Refining a two-helix minibinder against glutamyl-tRNA amidotransferase

A methionine, its greasy side chain within reach of three binder residues, marks this site on the glutamyl-tRNA amidotransferase of Candidatus Berkelbacteria. The surrounding surface is mostly helical, with several glycines and lysines. All structures and effects described here come from a structural model: they are plausible predictions, unchecked by experiment.

Target sequence: MLEEKINTDLITALKAKDVLKTSVLRLIKASIENKKIINHGEIDDDQILLVIKTELKQANETLDSLEKNDRDTQEQSAKIAVIKSYLPKQMEKNELEEIIASAIKSTNAQGISDMGKVIGQVMLQVKGQADGSVVSKIVKEKLS

Starting binder, 63 residues: SEEEFREALEKFANAAFGIYQLAKNNGDDPESRETIKELLEIFVKYFKKVIKLAEELDKEKNQ

In silico complex, binder last:
Amino acid sequence: MLEEKINTDLITALKAKDVLKTSVLRLIKASIENKKIINHGEIDDDQILLVIKTELKQANETLDSLEKNDRDTQEQSAKIAVIKSYLPKQMEKNELEEIIASAIKSTNAQGISDMGKVIGQVMLQVKGQADGSVVSKIVKEKLS
Amino acid sequence: SEEEFREALEKFANAAFGIYQLAKNNGDDPESRETIKELLEIFVKYFKKVIKLAEELDKEKNQ
């Protein structure tokens, strides 16, 4: 599903002579194919989303380096926007905090010894719309 | 007591659940690995407690 969308969008970008989008989609496709080699077979949409998230993280690191060196960031920012368009809408912080607060209440979590149940329920519910490091940080803060 | 045993078992299982859900898609992330380590410490603590309480309950049954 997601891989087919990426392949279709690459063809569309090529026909439209959208050089920037073509370059981004080729990079994502190459990373997907490399993941298939590592996995010894096909990969599902969840694994493709992880590949895309890794590409986004690397693209943001490049943007930060360009900013530190006072370089033009316009092209890199446009590449980041293309990558983001293939990810599910990321959950807003206030929505995530509400989900975490509800999970703490429903599990009767009293402290750090209960954080596993809270983290586990929240991760299951958000399913890639929030990073585990963000969830873990907020859960620890609220149970401290 | 049986209540203590069930409580320890629940905390052990909840730590394992948190570890699994976090590691599934976040194992590459250093901050997530640190949280997984913390959850492993909780897991080990309650794993040992479950074993101890199970042995105590078996002794009570054999009286």

Changes are always made to the binder, and each step is compared with the current lead, initially this starting design.

Step 1. Changing F to D at position 17, L to D at 22 and E to I at 31 makes a far poorer predicted binder. In the lead, first-helix residues F17 and L22 rest on the target's G120 and G132, while E31 hardly reaches the target. The variant cannot be placed reliably; putting charges at two nonpolar contacts is a likely cause.

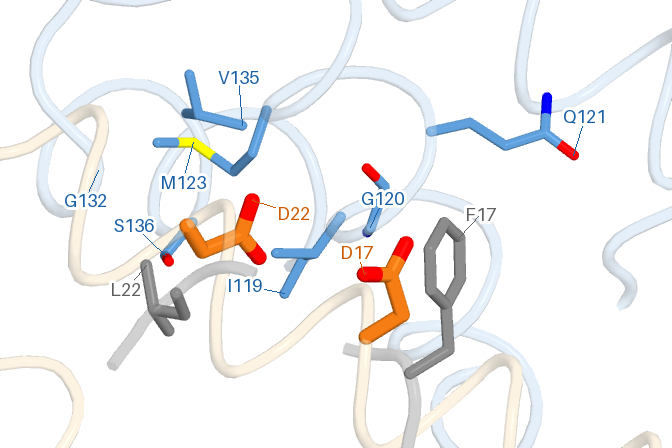
L22D and F17D overlaid on the earlier pose near target G120 and G132, with old side chains gray, new ones orange and target residues blue. In every panel, a dashed line is a polar contact in that particular model; only those that persist from model to model count as bonds in the text.

Step 2. With L to Q at position 22, S to E at 32 and E to A at 38, the design ranks far worse. S32 had hydrogen-bonded to the backbone of target S133, and E38 had formed a salt bridge with target K140. No dependable binding arrangement emerges, and the three effects cannot be separated.

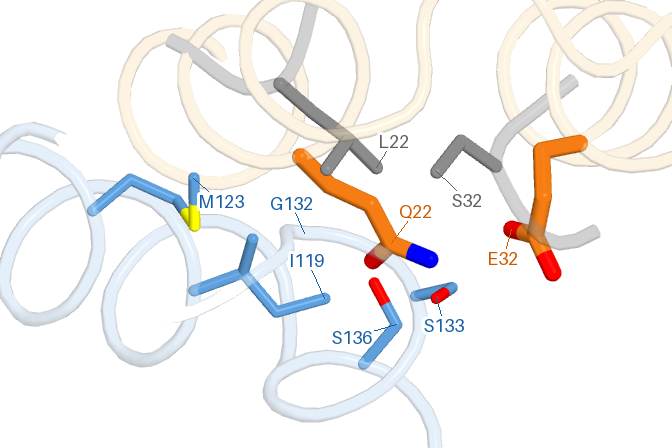
L22Q and S32E overlaid on the earlier pose near target G132 and S133.

Step 3. E to T at position 10 leaves predicted affinity essentially unchanged. Neither side chain at this first-helix position keeps steady contact with the target, which probably explains the indifference. The starting design remains the lead.

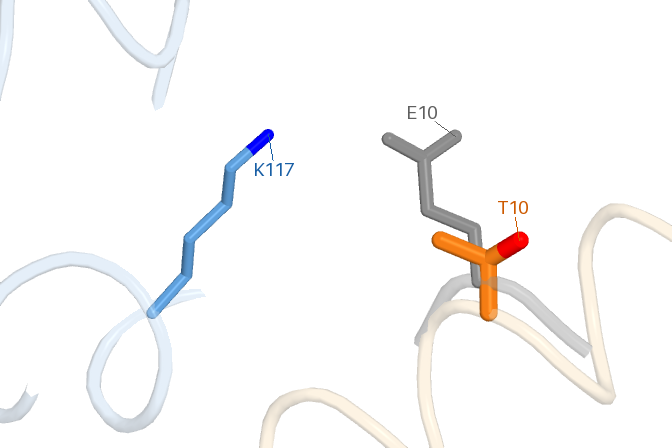
E10T with target K117.

Step 4. L to S at position 22 is strongly disfavored by the calculation. This change alone leaves the complex without a well-defined pose. Glycine has no side chain, so target G132 offers a surface that leucine can cover closely; small, polar serine presumably cannot.

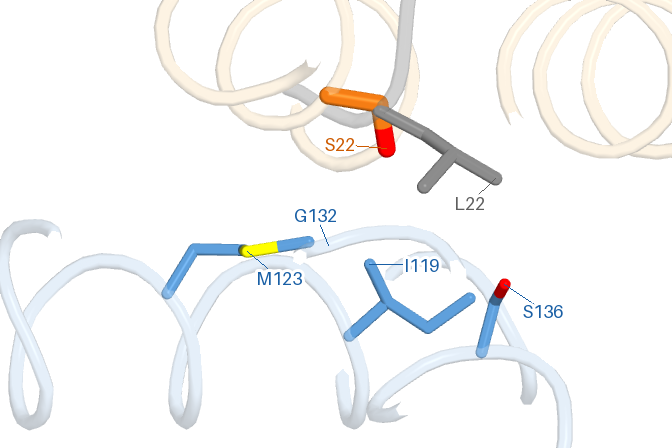
L22S with target I119, M123 and G132.

Step 5. After Q to R at position 21, E to I at 31 and E to I at 38, predicted binding is much weaker. Q21 had lain against target G120 and L124, where a long, charged arginine may fit badly, and isoleucine cannot keep the salt bridge to target K140. With the variant's placement uncertain, both explanations are tentative.

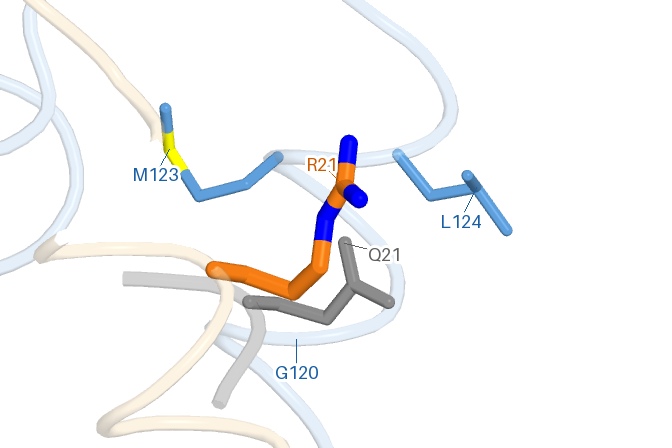
Q21R with target G120, M123 and L124.

Step 6. T to W at position 35 raises predicted affinity. On the second helix, threonine touched target S136 and K140, hydrogen-bonding to the latter. Tryptophan gives up that bond but extends the contact to target M115, S133 and K137. Its broad ring likely suits the nonpolar stems of the lysines, outweighing the lost bond and another from binder S32. This variant becomes the lead.

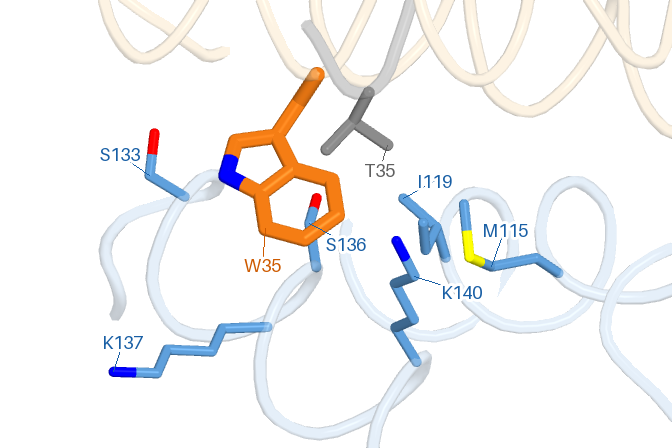
T35W with target M115, S136, K137 and K140.

Step 7. With N to D at position 26, the design ranks about level. This loop residue keeps its hydrogen bond to the backbone of target G132 and gains a salt bridge with target K53, but its negative charge sits near target D131. Attraction and repulsion may roughly cancel here, and the change is not kept.

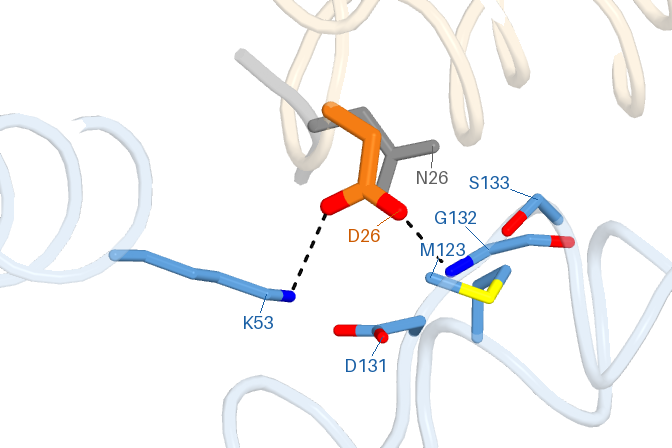
N26D with target K53, D131 and G132.

Step 8. Together, Q to A at position 21, N to Y at 25 and S to T at 32 give a better predicted binder. A21 stays against target G120 and trades L124 for M123. Y25 retains a backbone hydrogen bond to target K53 while adding contact with M123, L124 and K127, a largely nonpolar patch suited to a ring. T32 restores the bond to the target's S133 backbone. No change can be credited alone, and all three enter the lead.

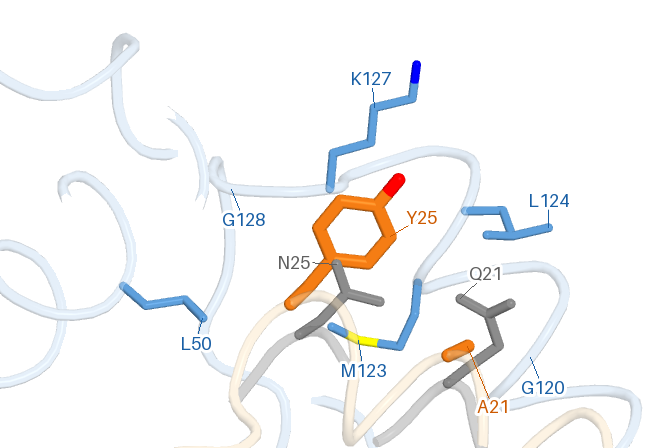
N25Y and Q21A with target G120, M123, L124 and K127.

Step 9. The design ranks worse with K to N at position 11, N to E at 26 and T to L at 32. N11 loses lysine's bonds to target S113 and D114. E26 forms a salt bridge with target K53 but lies near D131. L32, lacking a hydroxyl, drops the hydrogen bond to target S133. The lost polar contacts may add up, although their shares are unknown.

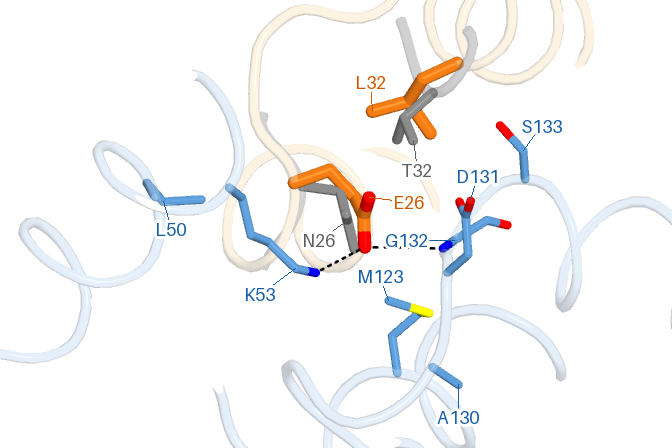
N26E and T32L with target K53, D131, G132 and S133.

Step 10. K to Y at position 11 makes no appreciable difference to predicted binding. Tyrosine still leans on target S113 but loses the hydrogen bond to it and the salt bridge with D114. Binder Y46 now bonds to S113, perhaps compensating. The lead keeps its lysine.

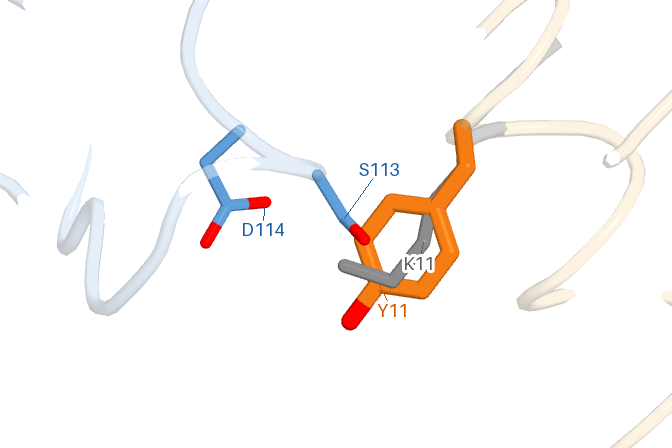
K11Y with target S113 and D114.

Step 11. With W to V at position 35, predicted affinity falls. Tryptophan spans target S133, S136, K137 and K140 in the lead, whereas valine reaches only S136, and salt bridges to target K35 and K57 also disappear. Since both threonine and valine rank below tryptophan, broad coverage seems to matter more than hydrophobicity alone.

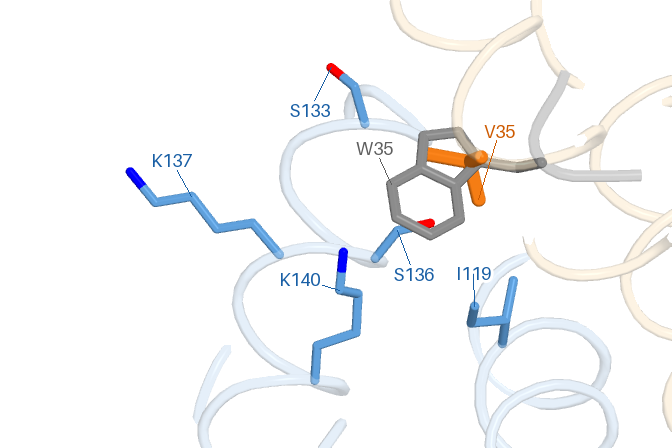
W35V with target S133, S136, K137 and K140.

Step 12. N to H at position 14 is neither favored nor disfavored. Both side chains lie against target K117 from the first helix, so the ring appears to add little. The lead stays as it is.

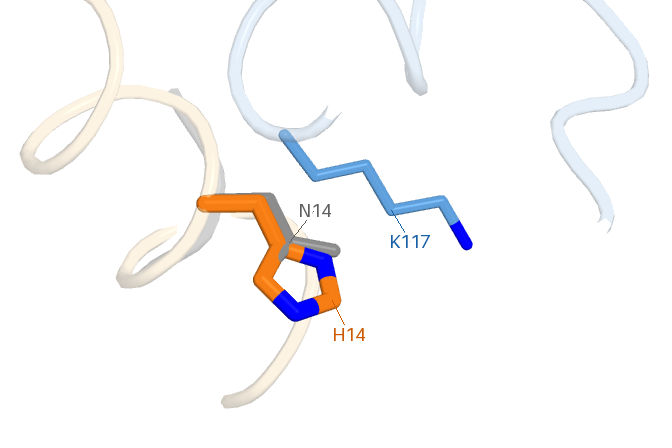
N14H with target K117.

Step 13. Predicted binding is weaker with A to T at position 15, F to L at 17 and E to Y at 31. T15, like alanine, only grazes the target. L17 retains target G120 and L124 but loses Q121, and Y31 forfeits a salt bridge with target K57. The backbone hydrogen bond between binder G18 and target G116 also goes, suggesting a looser fit of the first helix, though no single cause is isolated.

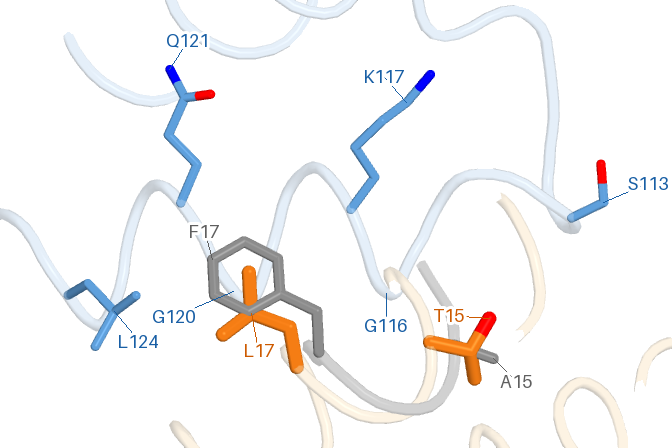
F17L and A15T with target G116, G120, Q121 and L124.

Step 14. K to F at position 11 ranks about the same as the lead. Like tyrosine, phenylalanine rests on target S113 while binder Y46 picks up a hydrogen bond to it. The salt bridge with target D114 again looks dispensable, but the change is not carried forward.

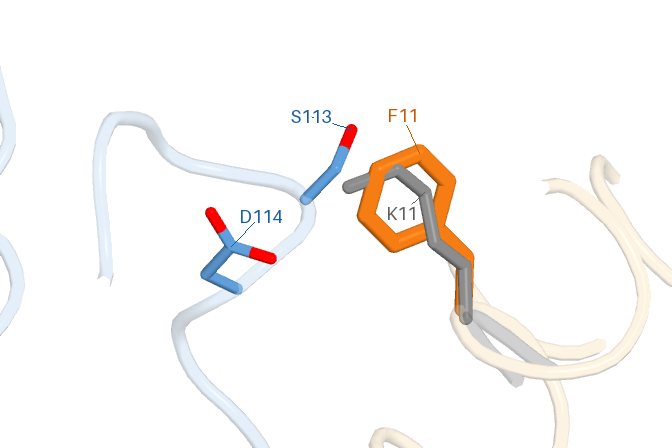
K11F with target S113 and D114.

Step 15. The calculation strongly disfavors L to F at position 22, E to A at 38 and L to Q at 39. In the lead, L22 nestles among target I119, M123 and G132, E38 pairs with target K140, and L39 covers target M115 and I119. The variant finds no reliable pose. Crowding at 22, the removed charge at 38 and polarity at 39 are all possible causes.

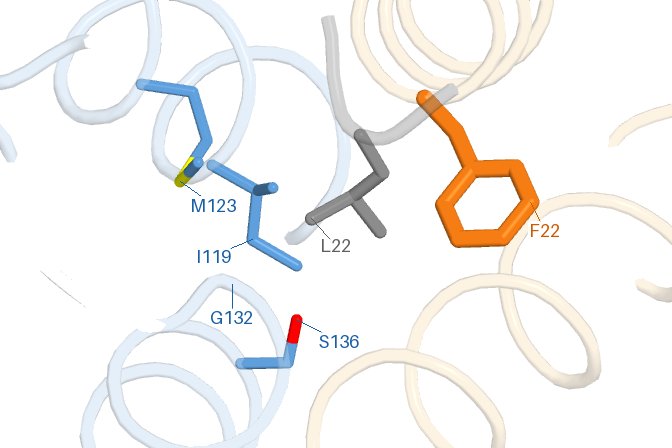
L22F overlaid on the earlier pose near target I119, M123 and G132.

Step 16. N to D at position 26, now made on the lead from step 8, gives stronger predicted binding. A hydrogen bond to target K53 becomes a salt bridge, and D26 keeps its bond to target G132 while settling against it, though D131 is still close. Elsewhere, binder K24 pairs with target D46 and binder D29 no longer sits near D131, while binder E31 loses target K57. The local charges resemble those in step 7, so the different outcome probably reflects the altered surroundings. The change is kept.

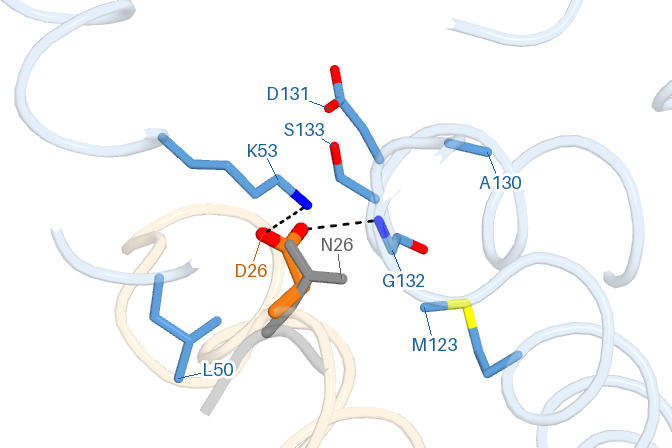
N26D with target K53, D131 and G132.

The design from step 16 is the best overall and ranks far better than the start, with a confidently modelled interface. It carries A21, Y25, D26, T32 and W35.

Final binder: SEEEFREALEKFANAAFGIYALAKYDGDDPETREWIKELLEIFVKYFKKVIKLAEELDKEKNQ

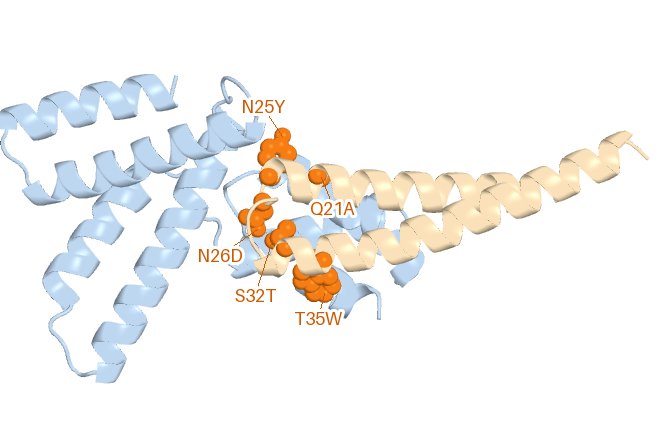
The final complex, with the target pale blue, the binder pale orange and side chains that differ from the start as orange spheres.

For this target, the predictions favor nonpolar coverage edged by polar contacts. The clearest preferences are binder L22 against target I119, M123 and G132, and a large aromatic at binder position 35 across target S136, K137 and K140. Binder F17 and L39 extend the nonpolar contact. Small A21, aromatic Y25 and hydroxyl-bearing T32 are favored as a set, and with them an aspartate at 26 facing target K53. Binder positions 10, 11 and 14 tolerate the single changes tried.

The predictions argue against polar residues at binder position 22 and small ones at 35. They also suggest keeping binder E38 opposite target K140, although it was only ever replaced alongside other changes.